Student: How does a binder cover a greasy, mostly helical patch that has acidic side chains scattered among its leucines and aromatic rings? That is the problem posed by this FHA domain-containing protein from Cyanobacteriota.

The target sequence: MVSSHFFSADSDQRSGTAPKSPGGSAIPVGIAPQTASPPWLLDTLFRNLSYDLEQVADIIDPILTAQNHCYRTDWYVQGIVADDRAFLSTNINADRAIQVTLCGTRWLLGQGRRCAVAMLQPGIADCHAALNFDSLQGFFLTDLGSDGGTWVNGRRLAPAQRHYLQDGDLIKLGSLRFEFLQQRCDQSVWHDA

The starting minibinder, 94 residues long: PSELERELEEIEEELNEVDLEESDEKVLKQLQNIMKKLLNVYMKINKKKGKPPAKNPKKKEKSISRLVEDEAKRSKEYFKVFLKRLIDFLKGEA

Here is the predicted structure of the unmutated complex.
Amino acid sequence: MVSSHFFSADSDQRSGTAPKSPGGSAIPVGIAPQTASPPWLLDTLFRNLSYDLEQVADIIDPILTAQNHCYRTDWYVQGIVADDRAFLSTNINADRAIQVTLCGTRWLLGQGRRCAVAMLQPGIADCHAALNFDSLQGFFLTDLGSDGGTWVNGRRLAPAQRHYLQDGDLIKLGSLRFEFLQQRCDQSVWHDA
Amino acid sequence: PSELERELEEIEEELNEVDLEESDEKVLKQLQNIMKKLLNVYMKINKKKGKPPAKNPKKKEKSISRLVEDEAKRSKEYFKVFLKRLIDFLKGEA
């Protein structure tokens, strides 16, 4: 069974394009229970990139090969920036299937079903940390008062401390370690007439 | 209607004629061919709008086609719905 995760910014609900939960609507390592259908990577990418086929085409290979840039762990969260918008791609789930969030500026990380990247491991809080995107300064990570703690490159973040991330940063939430990766879509440049 | 609008209507008819109960190999070929035609229409629309030509257009087509193949194998019905949405989008841009 393949996990599905679609998540918009500022939502505490995990993403899903077509959930089959009874209310409109499924625990291995790293990802919340699976919804009924797998995410549709193409549909999500087209929506996130406003049907810019060139940007979609440019980001497919970086998304599919992101694992090759993990040198210290098996897990990643990849921040993808297109113009002034961002979304996440991740393999943190039971079968390491690649999942993509909707565009946004804030994604919850933790055990809760509302997290954009669900992490079902002991020592991880329901709402453990938040990953934010600022169009001028980039991605930053904030610990939301977790008991298990949040570390970047071996240094523990104080609660609510904003820590701006760099490509390749090692992040630890409780006992779960993953690498943060960044990727920017190429921009089309128009010459003024 | 413009030439691009007529082309999109013909592609939509081709999509509507895809019989999802035929063999998976035949359906996949039909859906991939439709996607390739839509990529060509997308490029024609951008050319009319004065956008610069895509860098490495064959590489970009190959990347999209690879993902198309993988996702259409998971669900032909879902991919057919996706193609309908892409056609509708391109009609608005034409």

Tutor: It has to bury nonpolar surface while leaving the charges water or polar partners. All the structures and binding outcomes we discuss are computed, not measured.

Student: In the first trial, would Arg74 to Met with Phe89 to Arg be a gain or a loss for binding?

Tutor: A predicted loss. Met74 touches target Pro39 but gives up arginine's hydrogen bond to that backbone and its contact with target Trp40. Arg89 still lies against target Tyr51 and bonds to the neighbouring Ser50 backbone. Neither mutation can be blamed alone.

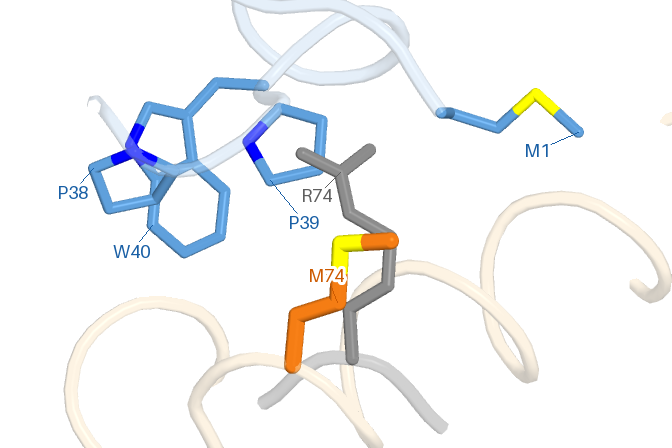
Arg74 to Met near target Pro39 and Trp40, with the old side chain gray, the new one orange and target residues blue. These views use one predicted model apiece and draw its polar contacts as dashes; the text counts only contacts that most of the models share.

Student: Does Tyr42 to Arg give better affinity than the running best, our starting design?

Tutor: No, poorer predicted affinity. From helix 2, tyrosine hydrogen-bonds to the target's Asp52 and Leu53 backbone. Arginine still touches Leu53 but bonds to the target's Tyr51 backbone instead. A flexible chain may be a poor substitute for a ring here.

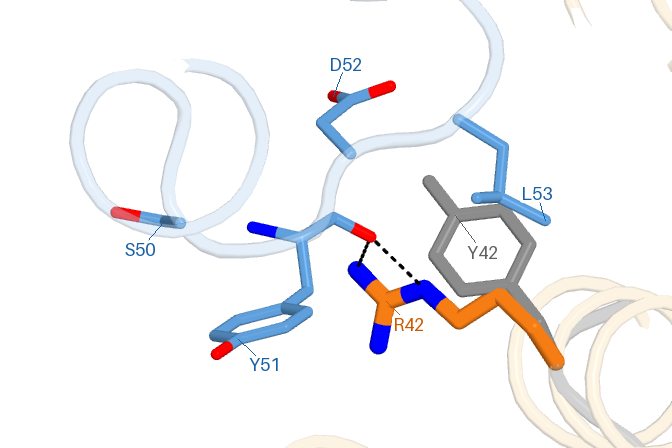
Tyr42 to Arg, with target Tyr51, Asp52 and Leu53.

Student: Should I expect Phe82 to His to leave binding intact, or change it?

Tutor: Expect a change for the worse. Phe82, in helix 4, covers target Leu42, Asp43 and Phe46. Histidine hydrogen-bonds to Asp43 but loses both hydrophobic partners, which suggests that nonpolar coverage matters more.

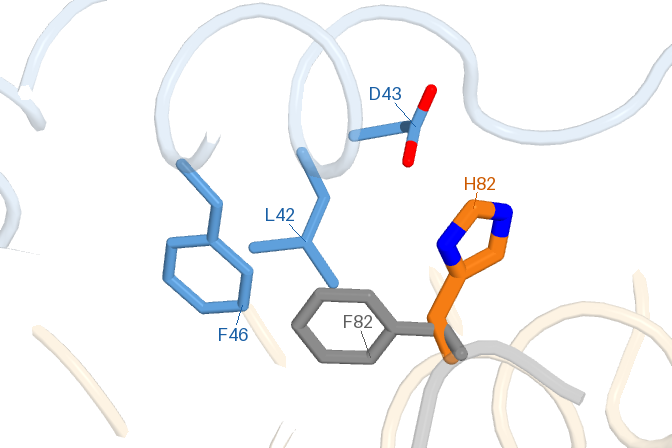
Phe82 to His, with target Leu42, Asp43 and Phe46.

Student: Is the Ser63 to Tyr variant going to bind worse?

Tutor: Yes, far worse in the prediction. This helix 3 serine sits against target Ile60 and hydrogen-bonds to Asp61 beside it. Tyrosine merely touches Asp61, the binder shifts, and its Arg74 and Ser75 leave target Trp40. The ring is probably too bulky.

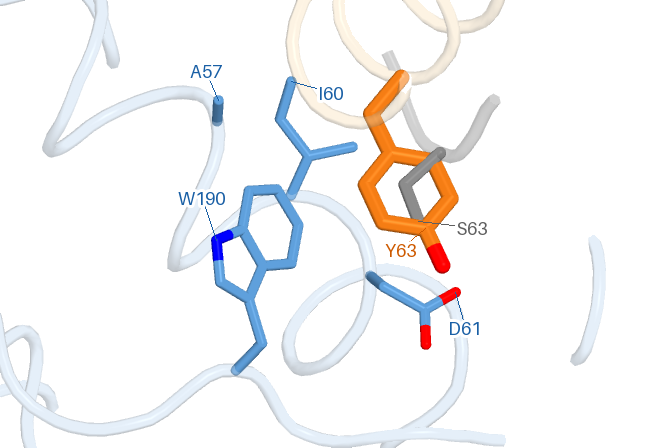
Ser63 to Tyr, with target Ile60 and Asp61.

Student: Might Tyr42 to Met with Glu71 to Tyr make a weaker binder?

Tutor: Yes, a much weaker one, as modelled. Met42 keeps contact with target Leu53 but neither hydrogen bond. Glu71, in helix 3, bonds to the target backbone at Leu41 and Leu42, whereas tyrosine bonds along Pro38 to Leu41. The binder moves, and its Arg74 and Ser75 again lose target Trp40. New hydrogen bonds need not mean a better fit.

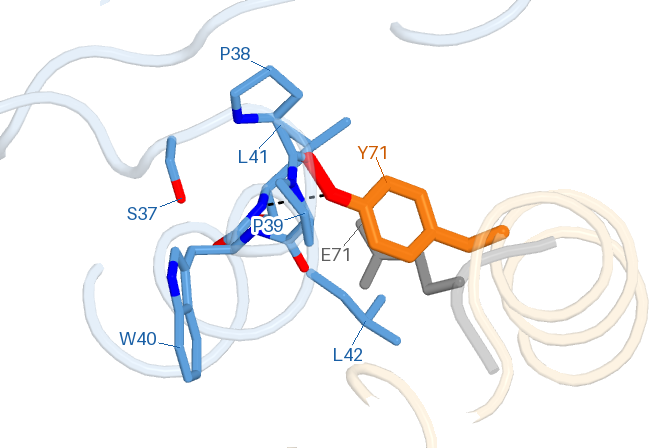
Glu71 to Tyr, with the target stretch from Ser37 to Leu42.

Student: Would Glu71 to Asp with Arg85 to Val be a gain or a loss?

Tutor: A large predicted loss, with the binder's placement too uncertain to describe. The shorter aspartate may not reach the target backbone, and valine cannot keep Arg85's salt bridge to target Asp43, but either explanation is an inference.

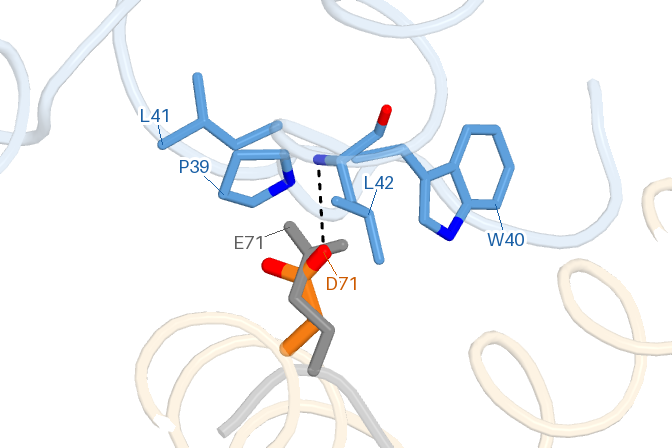
Glu71 to Asp, with target Trp40, Leu41 and Leu42.

Student: Does Ile64 to Tyr with Tyr78 to Ser improve affinity?

Tutor: No, computed affinity is far poorer. In the running best, Ile64 meets target Ala57 and Ile60, and Tyr78 rests on target Trp40. The variant has no reliable docked arrangement, so contacts cannot show which mutation hurts.

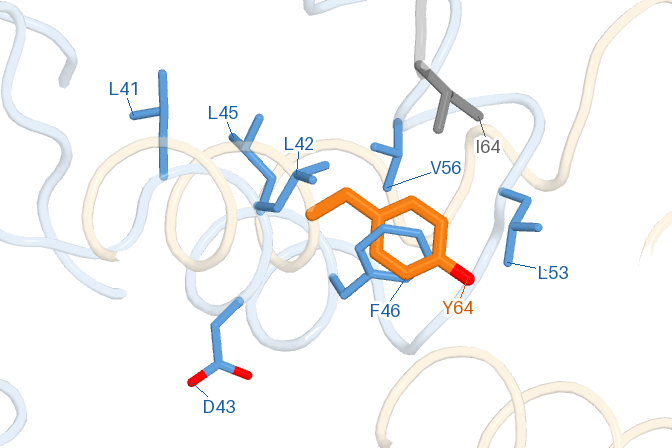
Ile64 to Tyr, overlaid on the earlier pose, with target Phe46, Leu53 and Val56.

Student: Should Tyr42 to Lys leave binding intact?

Tutor: No, it is predicted to worsen it. Lysine touches target Leu53 but supplies neither tyrosine's ring nor its hydrogen bonds. The starting design remains the running best.

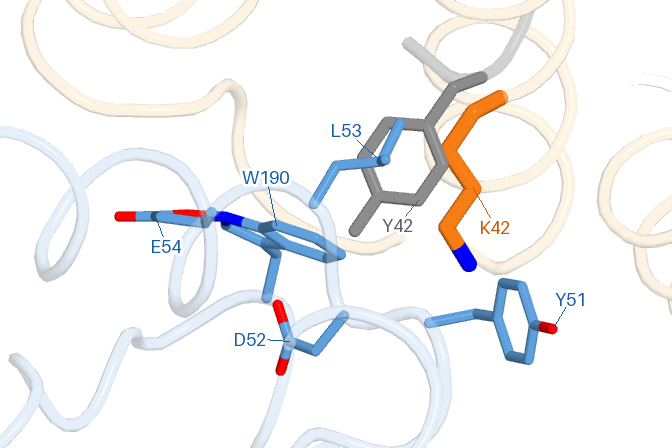
Tyr42 to Lys, with target Asp52 and Leu53.

Student: Is the Ile64 to Phe variant going to bind worse?

Tutor: No, far better by prediction, and it becomes the running best. From helix 3, phenylalanine keeps target Ala57 and Ile60 and also reaches Phe46, Leu53 and Val56. The binder shifts and Glu71 loses its bonds to the target backbone, but filling this hydrophobic hollow apparently outweighs that. The earlier tyrosine may have suffered from its hydroxyl or from the accompanying mutation.

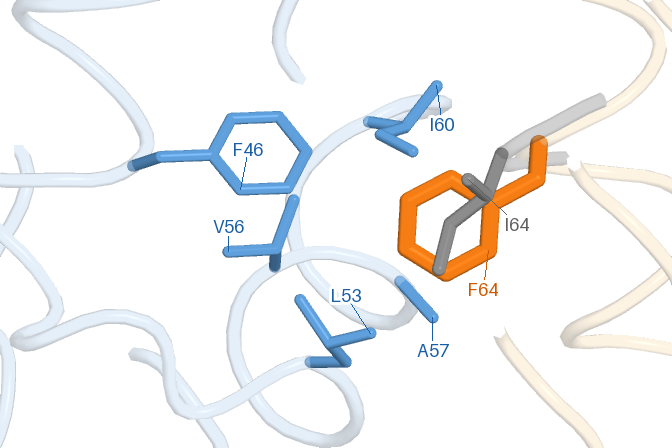
Ile64 to Phe, with target Phe46, Leu53, Val56, Ala57 and Ile60.

Student: With Phe64 in place, could you tell me whether Ser63 to Tyr weakens the binder?

Tutor: Yes, modelled binding is much weaker. Position 63 again loses target Ile60 and the hydrogen bond to Asp61. The binder moves, its Phe64 also loses Ile60, and its Arg85 approaches the target's like-charged Arg47.

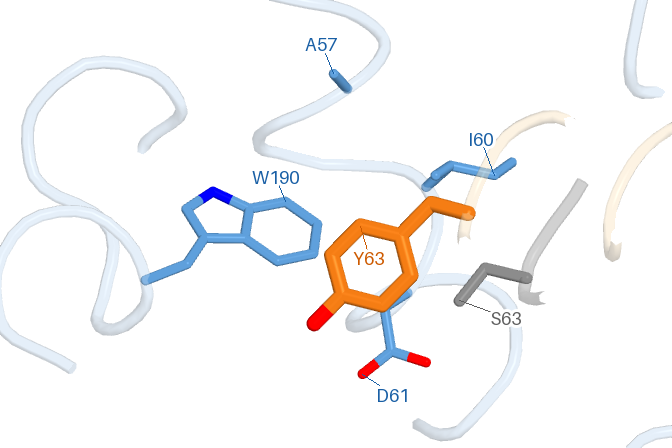
Ser63 to Tyr, with target Ala57, Ile60 and Asp61.

Student: Would Phe79 to Val be a gain or a loss?

Tutor: A predicted gain, and it is carried forward. Phe79, in helix 4, leans on target Leu42, which valine only grazes. However, binder Glu71 regains its bonds to the target backbone, and binder Arg66 meets target Leu64. The smaller side chain may let the binder settle better.

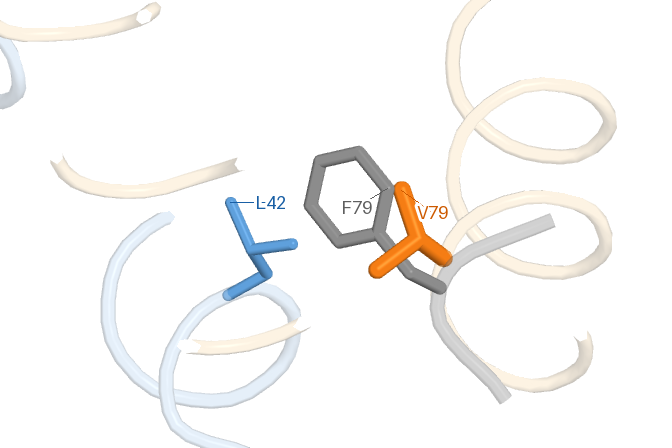
Phe79 to Val, with target Leu42.

Student: Does Tyr42 to His give better affinity than this running best?

Tutor: No, about equal predicted affinity, so tyrosine stays. Histidine keeps contact with target Leu53 while losing both hydrogen bonds. Perhaps the ring matters more than those bonds, although arginine and lysine were tried in a different background.

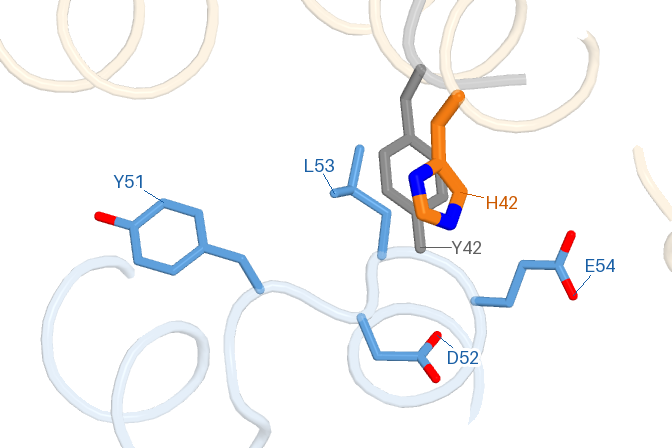
Tyr42 to His, with target Asp52 and Leu53.

Student: Should I expect Arg74 to Lys to change binding?

Tutor: Expect it to stay intact. Arginine here touches target Pro38, while lysine touches target Trp40 and keeps the positive charge. That looks like an even trade, and Arg74 stays.

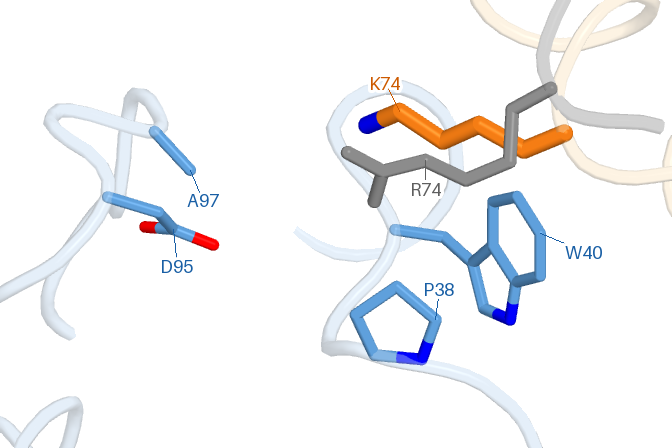
Arg74 to Lys, with target Pro38 and Trp40.

Student: Will the Pro52 to Lys variant bind worse?

Tutor: No, about equally, as modelled. Neither residue at this binder loop position makes lasting contact with the target, and proline is retained.

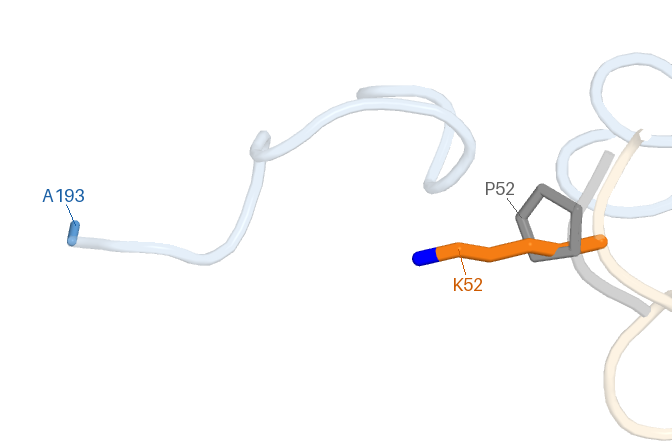
Pro52 to Lys, with target Ala193.

Student: I wonder whether Phe89 to Val makes a weaker binder.

Tutor: Not weaker, just equivalent in the prediction. Valine still reaches target Tyr51 from helix 4, so that contact seems not to need a ring. The running best is unchanged.

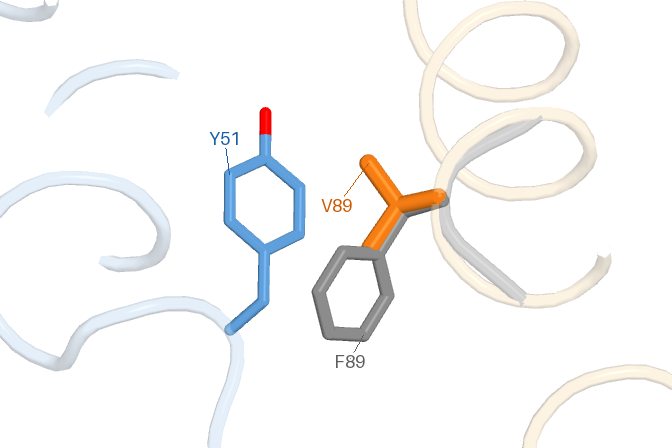
Phe89 to Val, with target Tyr51.

Student: Would Leu39 to Trp with Asp70 to Tyr be a gain or a loss?

Tutor: A predicted gain, and both are kept. Trp39, in helix 2, holds target Leu53 and adds Glu54. Asp70, in helix 3, scarcely reaches target Leu64, whereas tyrosine lies against target Leu41, Leu64 and Ile98 and hydrogen-bonds to the Ile98 backbone. Both rings plausibly widen the buried surface, but their contributions cannot be separated.

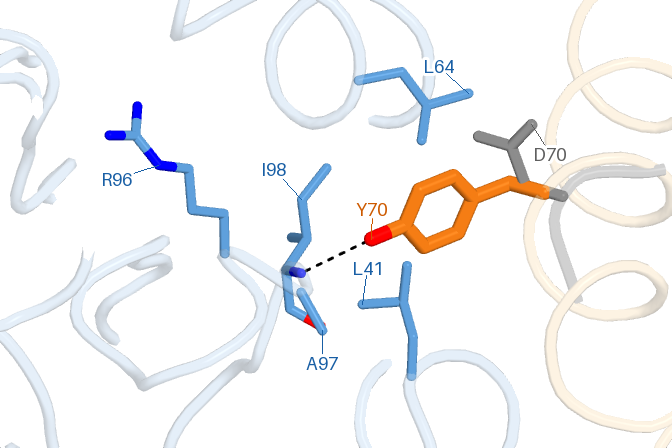
Asp70 to Tyr, with target Leu41, Leu64 and Ile98.

Student: Which design ranks best overall?

Tutor: The one combining Leu39 to Trp, Ile64 to Phe, Asp70 to Tyr and Phe79 to Val. It is predicted to bind far better than the start, with a confidently modelled interface.

Its sequence: PSELERELEEIEEELNEVDLEESDEKVLKQLQNIMKKLWNVYMKINKKKGKPPAKNPKKKEKSFSRLVEYEAKRSKEYVKVFLKRLIDFLKGEA

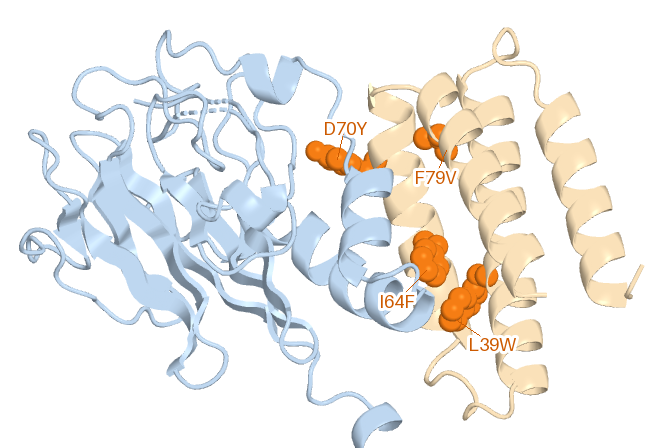
The final complex, with the target pale blue, the binder pale orange and side chains that differ from the start as orange spheres.

Student: So what does this target want from a binder?

Tutor: The predictions favor a hydrophobic centre, with binder Phe64 among target Phe46, Leu53, Val56 and Ile60, and binder Phe82 over target Leu42 and Phe46. Around it, they favor a small serine at binder position 63, a ring at 42, Trp39 and Tyr70 as a pair, and valine at 79 once Phe64 is present. Binder Glu71 bonds to the target backbone, while Lys60, Arg66 and Arg85 pair with target acids, though no trial isolates those roles.

Lysine at binder position 52 or 74 and valine at 89 appear tolerated. The predictions argue against a bulky tyrosine at 63, polar histidine at 82, and long, positively charged side chains at 42.